# Mutations in a minibinder against an Actinomycetes antitoxin

The target is an antitoxin from Actinomycetes.

Target sequence: MSTLPLAEVRANLSKLIEQAVRTHERIEVTRQGRRAAVILSAEDFDSIMETLAILSDQQLLRELRDAEAEADNGETYSLDEVTEEMRAAGRLPR

Starting binder: SNLAELILIGAVSFLKNLFKPMKDNPNVDDPEIQRKAERLVKKAQKLIDSYEAVESSEISEEVKEALFFNLIPEGRKLLEEIKELIKEAEQ

Structure prediction before any mutation:
Amino acid sequence: MSTLPLAEVRANLSKLIEQAVRTHERIEVTRQGRRAAVILSAEDFDSIMETLAILSDQQLLRELRDAEAEADNGETYSLDEVTEEMRAAGRLPR
Amino acid sequence: SNLAELILIGAVSFLKNLFKPMKDNPNVDDPEIQRKAERLVKKAQKLIDSYEAVESSEISEEVKEALFFNLIPEGRKLLEEIKELIKEAEQ
């Protein structure tokens, strides 16, 4: 994460936003030598919020960990196997 | 990230539950449910392809982690759509 004083961020805002979008690097903004704000891409912000939503959903987390355990035990199918099973039964078009 | 991979494993598992066992999903043969399922299988495949492309790339681990992280919103939406379809198929 890059740390820049507010005056430098103001002078270069468009370029710094472009860098944050391209590199996924966060920009820490200081004001009078103190941390004041963080700039990150909107995409990275959405990813943080969706991650928090998943981590706060105990039922979903339990279901995902059960699926992982099944995969570790060889008790699940690949997506190709699911698709082929459905085509053999006539449920999905070819 | 491990969370992106966990989501993809979950998506495959949830789709398997839609098609297996047949008797537990009486509406799975409905043409509308079939069209929705095909769309979700294609979305899952596209997301898995994206994950594998990132995993196999010759970019830094820091960039890989960012790209995996950015799959999470679409991954969560995919899981929700599959669960909604399973519920619809069980009615």
């Amino acid at each position: 994460m890059s740390t820049l004083p507010l005056a430098e961020v103001r002078a270069n805002l468009s370029k710094l936003i472009e860098q944050a979008v391209r590199t996924h690097e966060r920009i820490e903004v200081t004001r009078q030598g103190r941390r004041a704000a963080v700039i990150l891409s909107a995409e990275d912000f959405d990813s943080i919020m969706e991650t928090l939503a998943i981590l706060s959903d105990q039922q979903l987390l339990r279901e995902l960990r059960d699926a992982e355990a099944e995969a570790d035990n060889g008790e699940t199918y690949s997506l190709d196997e699911v698709t082929e099973e459905m085509r053999a039964a006539g449920r999905l078009p070819r | 990230s491990n969370l992106a991979e966990l989501i993809l494993i979950g998506a495959v598992s949830f789709l398997k539950n839609l098609f297996k066992p047949m008797k537990d999903n009486p509406n799975v043969d409905d043409p509308e449910i079939q069209r929705k399922a095909e769309r979700l299988v294609k979305k899952a495949q596209k997301l898995i392809d994206s994950y594998e492309a990132v995993e196999s790339s010759e970019i830094s681990e820091e960039v890989k982690e960012a790209l995996f992280f950015n799959l999470i919103p679409e991954g969560r939406k995919l899981l929700e759509e599959i669960k909604e379809l399973i519920k619809e198929a069980e009615q």

All structures and binding effects described here are computed predictions, not measurements.

## p.Ala66Val/p.Lys83Arg

In the binder's third helix, Ala66 rests against target His24, and Lys83 forms a salt bridge with target Glu63. The mutant is predicted to be neutral, so the starting design remains the running best. Both contacts survive and Arg83 also reaches target Leu60, but binder Asn70 loses its hydrogen bond to His24, possibly offsetting the gain.

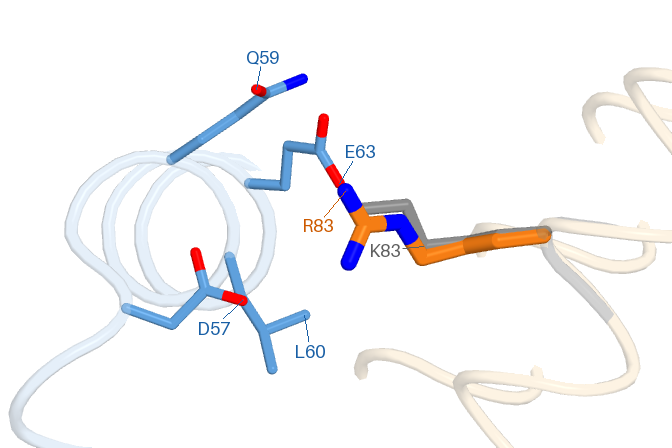
Position of p.Lys83Arg near target Asp57, Leu60 and Glu63, with the old side chain gray, the new one orange and target residues blue. Here and below, any dashes link polar atoms that lie close in one sampled model; the text follows the consensus of the predictions, so the two can differ.

## p.Phe19His/p.Gln45Asn

Binder Phe19, in the first helix, touches target Met86, while Gln45, in the second, touches target Leu79. The modelled interface deteriorates sharply, and no reliable binding arrangement emerges. A more polar ring or a shorter amide could cover these hydrophobic partners poorly, but the two effects cannot be separated.

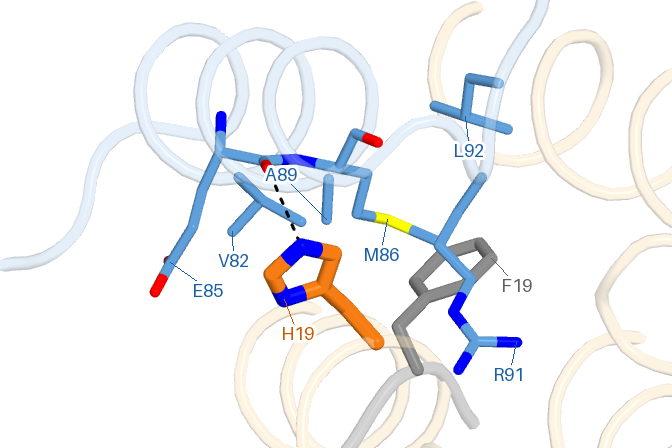
The p.Phe19His site with target Val82, Glu85, Met86 and Arg91.

## p.Leu3Met/p.Gly10Tyr

In the first helix, binder Leu3 lies against target Thr51 and Ile54, and Gly10 just grazes target Leu64 and Ala67. This mutant is predicted to bind much worse and cannot be placed with confidence. A tyrosine ring may not fit where glycine lets the helices approach closely.

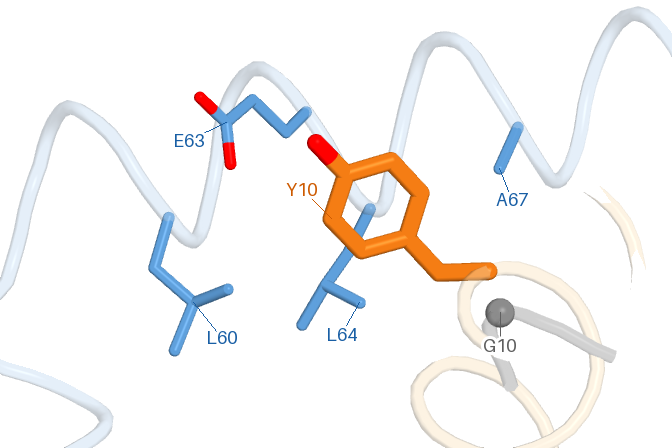
The p.Gly10Tyr site facing target Leu60, Glu63, Leu64 and Ala67.

## p.Leu3Met

Here the binder leucine touching target Thr51 and Ile54 is replaced alone. The mutation is predicted to be neutral and is not retained. Met3 keeps Ile54 and exchanges Thr51 for target Leu55, a comparable hydrophobic contact. This tolerance points to Tyr10 as the problem in the preceding pair.

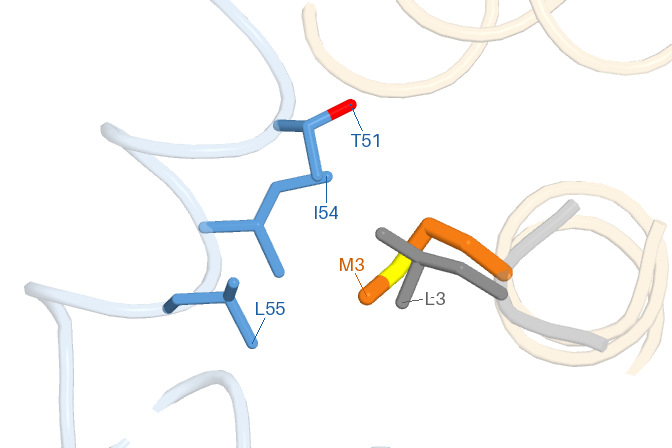
A close view of p.Leu3Met beside target Thr51, Ile54 and Leu55.

## p.Phe14Leu/p.Asn70Lys

Binder Phe14, in the first helix, contacts target Leu60 and Glu63. Binder Asn70 hydrogen-bonds to target His24 and Ser47 and touches Glu43. Predicted binding stays about level, and the running best stands. Leu14 makes no lasting contact, while Lys70 leans on His24 and forms a salt bridge with Glu43, so losses and gains may cancel.

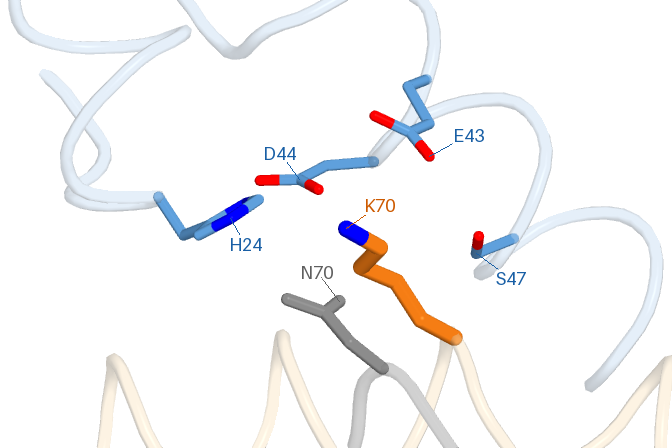
The p.Asn70Lys site among target His24, Glu43, Asp44 and Ser47.

## p.Leu15Gly

Binder Leu15, in the first helix, only brushes target Leu79 and Val82. The mutation is predicted to be strongly deleterious, leaving no dependable model of the complex. Such slight contacts hardly explain the loss. More likely, glycine destabilizes the helix and removes packing that supports the binder's fold.

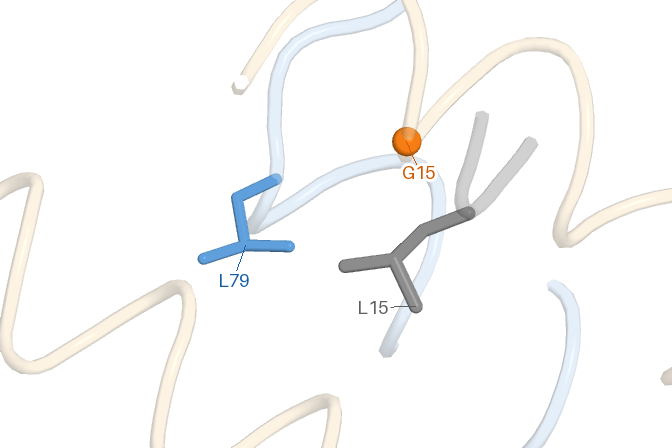
The p.Leu15Gly mutant overlaid on the earlier design's pose, near target Leu79.

## p.Lys16Arg

The neighboring binder residue, Lys16, lies along target Tyr77 and Val82. The modelled interface is essentially no better or worse, and lysine stays. Arg16 trades those contacts for a salt bridge with target Glu85, apparently an even exchange.

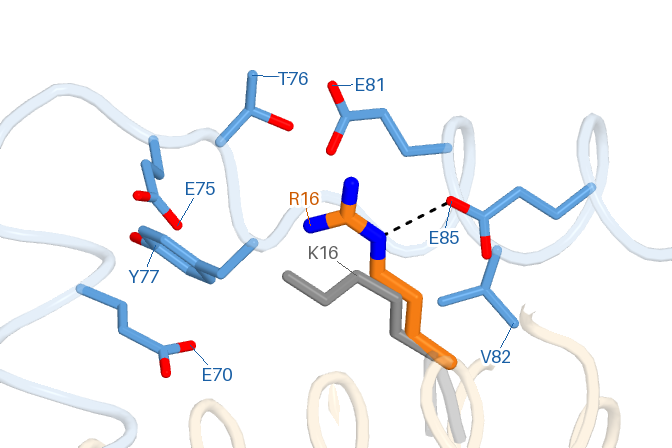
The p.Lys16Arg site with target Tyr77, Glu81, Val82 and Glu85.

## p.Lys16Val/p.Asn70His

These mutations replace binder Lys16, against target Tyr77 and Val82, and binder Asn70, hydrogen-bonded to target His24 and Ser47. The pair is predicted to bind worse. Val16 keeps both partners, and His70 hydrogen-bonds to target His24 and Asp44, so the contacts offer no clear explanation. Valine's weak helix propensity, or the loss of positive charge near target glutamates, may contribute.

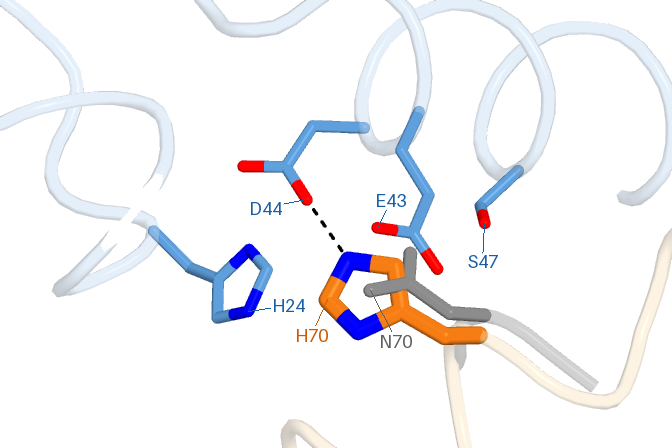
The p.Asn70His site with target His24, Glu43, Asp44 and Ser47.

## p.Phe69Asn

In the third helix, binder Phe69 covers target Ser47 and Ile48, and a backbone hydrogen bond links it to Ser47. The change is predicted to be neutral, leaving the starting design in place. Asn69 hydrogen-bonds to target Thr51 instead, suggesting that this partly polar patch accepts either kind of interaction.

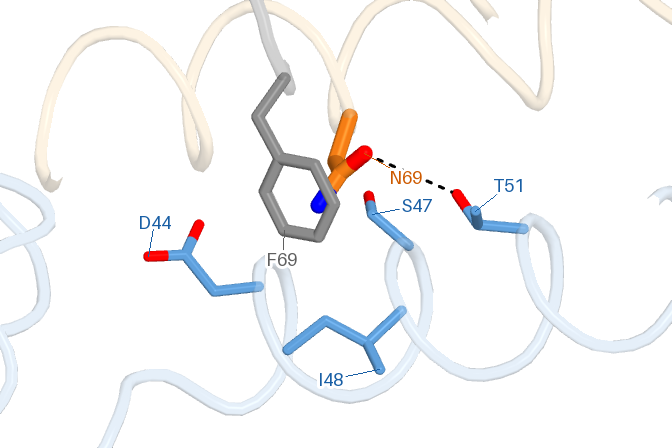
A close view of p.Phe69Asn beside target Ser47, Ile48 and Thr51.

## p.Lys23Glu/p.Pro73Val

Binder Lys23 sits in a loop without a persistent target contact, while Pro73, within the third helix, meets target Ser47 and Glu50. The modelled interface improves, and this mutant becomes the running best. Glu23 remains unengaged and Val73 keeps proline's partners. Elsewhere, binder Glu62 gains a hydrogen bond to the backbone of target Arg26. Replacing proline may regularize the helix, although neither mutation is tested alone.

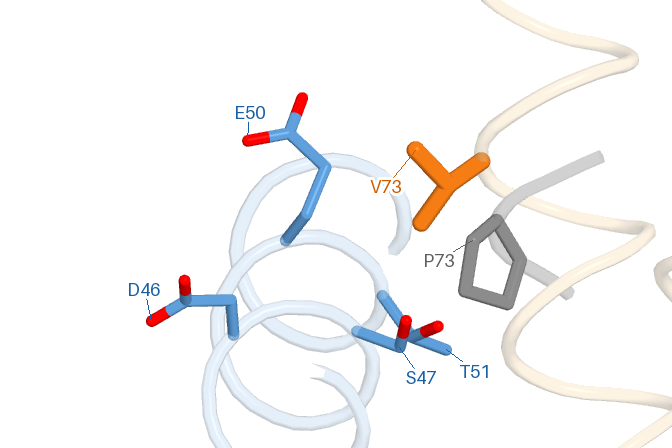
The p.Pro73Val site opposite target Asp46, Ser47, Glu50 and Thr51.

## p.Phe69Met/p.Leu79Phe

In the new running best, binder Phe69 spans target Ser47, Ile48 and Thr51, and binder Leu79, further along the helix, touches target Leu64. The combination is predicted to be deleterious. Met69 loses Thr51, as does binder Ile72, while Phe79 adds target Leu60. Since position 69 tolerated asparagine earlier, the bulkier Phe79 may be shifting the helix, but this is uncertain.

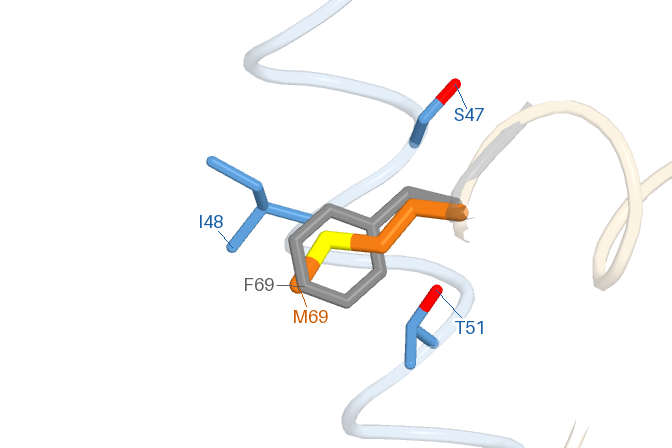
The p.Phe69Met site against target Ser47, Ile48 and Thr51.

## p.Asn70His

Binder Asn70 now hydrogen-bonds only to target Ser47. The mutant is predicted to bind better and takes over as the running best. His70 stacks against target Glu43 and Ser47 and hydrogen-bonds to Asp44. Its ring probably suits this acidic patch by combining packing surface with a hydrogen-bond donor. The earlier loss with p.Lys16Val/p.Asn70His may therefore reflect Val16, though the background also differs.

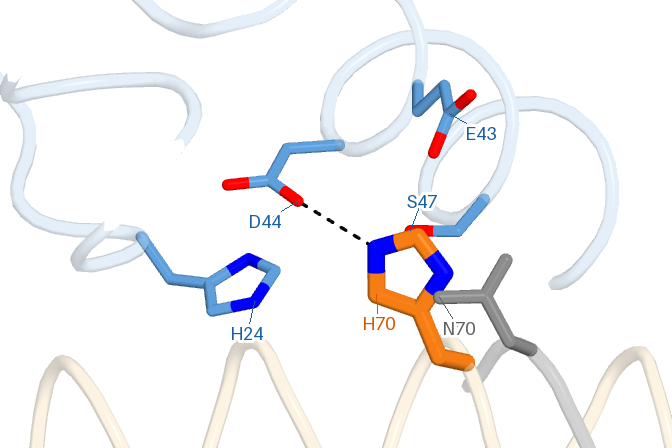
A close view of p.Asn70His near target His24, Glu43, Asp44 and Ser47.

## p.Phe19Asn/p.Ala66Ile

Binder Phe19 now contacts target Val82 and Met86, while Ala66 scarcely reaches target His24, Asp44 and Ser47. The pair is predicted to be neutral and is not carried forward. Asn19 keeps only Met86, and Ile66 settles against target His24, Asp44 and Ile48. Position 19 thus seems able to accept a polar residue, which casts some suspicion on Asn45 in p.Phe19His/p.Gln45Asn.

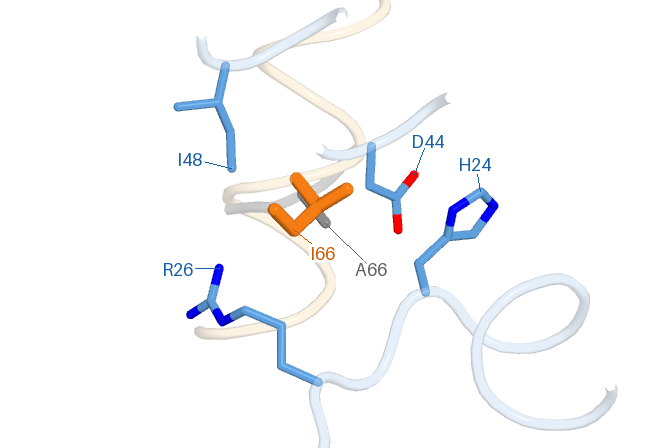
The p.Ala66Ile site with target His24, Arg26, Asp44 and Ile48.

## p.Glu38Asp/p.Ala66Ile

Binder Glu38, in the second helix, touches target Pro93, and Ala66 sits loosely beside target His24, Asp44 and Ser47. The modelled interface deteriorates greatly, with no trustworthy placement of the binder. Because Ile66 was just tolerated, Asp38 is the likelier cause: it is shorter than glutamate and less suited to a helix.

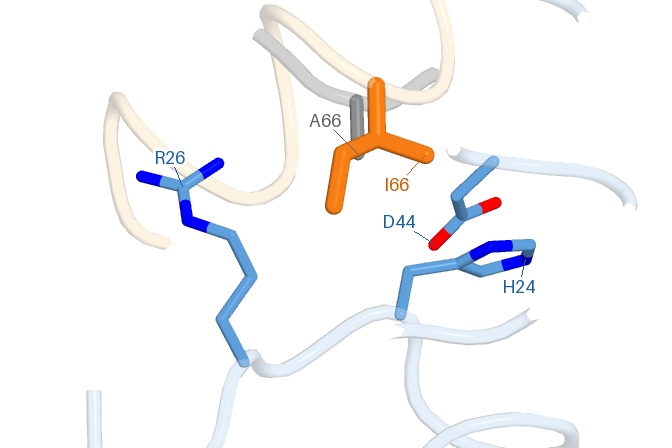
The p.Ala66Ile site near target His24, Arg26 and Asp44, with the mutant overlaid on the earlier design's pose.

## p.Asn27Glu

Binder Asn27 lies in a loop and has no stable contact with the target. The mutant is predicted to bind far worse, and its position on the target becomes uncertain. Interface contacts cannot account for this. Asparagine may support a turn that sets the relative position of the first two helices.

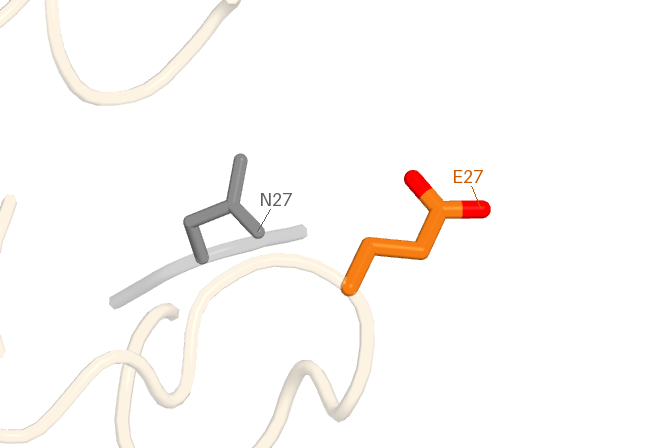
The p.Asn27Glu mutant overlaid on the earlier design's pose, with no target residue close enough to draw.

## p.Ala66Ile

Binder Ala66, in marginal contact with target His24, Asp44 and Ser47, is now replaced alone. The mutation is predicted to be neutral, and alanine is kept. Ile66 gains packing against target His24, Asp44 and Ile48, but binder Glu65 loses its salt bridge to target Arg26, perhaps cancelling the benefit. The result further implicates Asp38 in p.Glu38Asp/p.Ala66Ile.

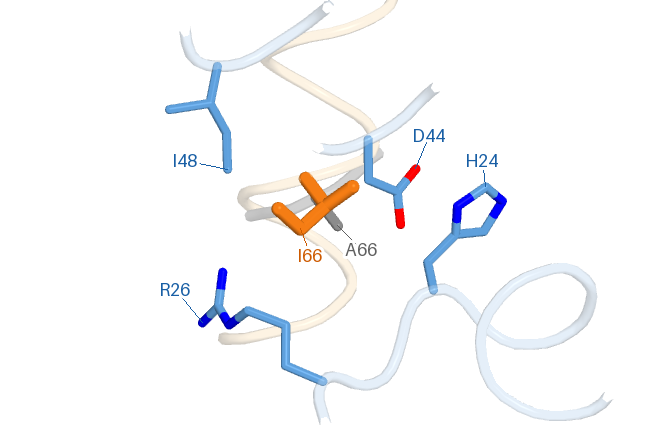
A close view of p.Ala66Ile among target His24, Arg26, Asp44 and Ile48.

## The final design

The best design overall carries p.Lys23Glu/p.Asn70His/p.Pro73Val. It is predicted to bind far better than the starting binder, with a confidently modelled interface.

Final binder: SNLAELILIGAVSFLKNLFKPMEDNPNVDDPEIQRKAERLVKKAQKLIDSYEAVESSEISEEVKEALFFHLIVEGRKLLEEIKELIKEAEQ

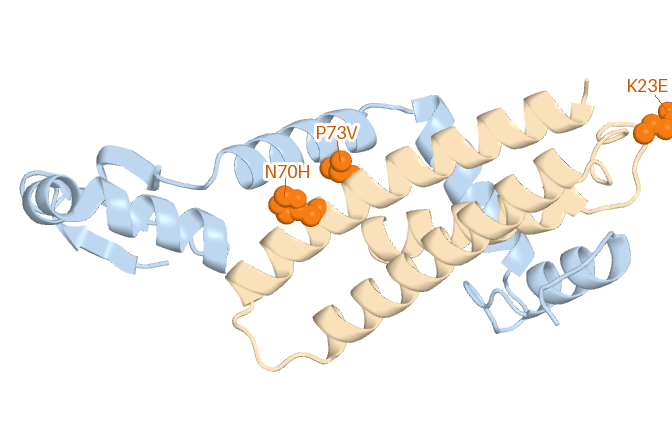
The final complex, with the target pale blue, the binder pale orange and side chains that differ from the start as orange spheres.

## What this target wants from a binder

The predictions favor extended hydrophobic contact. Binder Leu3, Leu6 and Leu79 cover target Ile54, Leu55 and Leu64, while binder Val12, Leu15, Phe19, Val41 and Ile48 meet target Tyr77, Leu79, Val82 and Met86. Around this packing, complementary charges pair binder Lys16, Arg76 and Lys83 with target Glu81, Asp57 and Glu63, and binder Glu62 and Glu65 with target Arg26.

At binder position 70, the models prefer histidine, which can both pack and hydrogen-bond at target Glu43, Asp44 and Ser47. They also favor Val73 together with Glu23. Binder positions 3, 66 and 69 allow some variation, but extra contacts alone do not ensure a predicted gain.

The predictions argue against replacing binder Leu15 with glycine or Asn27 with glutamate, and probably against bulk at position 10 or aspartate at 38. Evidence against Val16, Asn45 and Phe79 is weaker. Residues that make little or no contact with the target still deserve care, since they may hold the binding helices in place.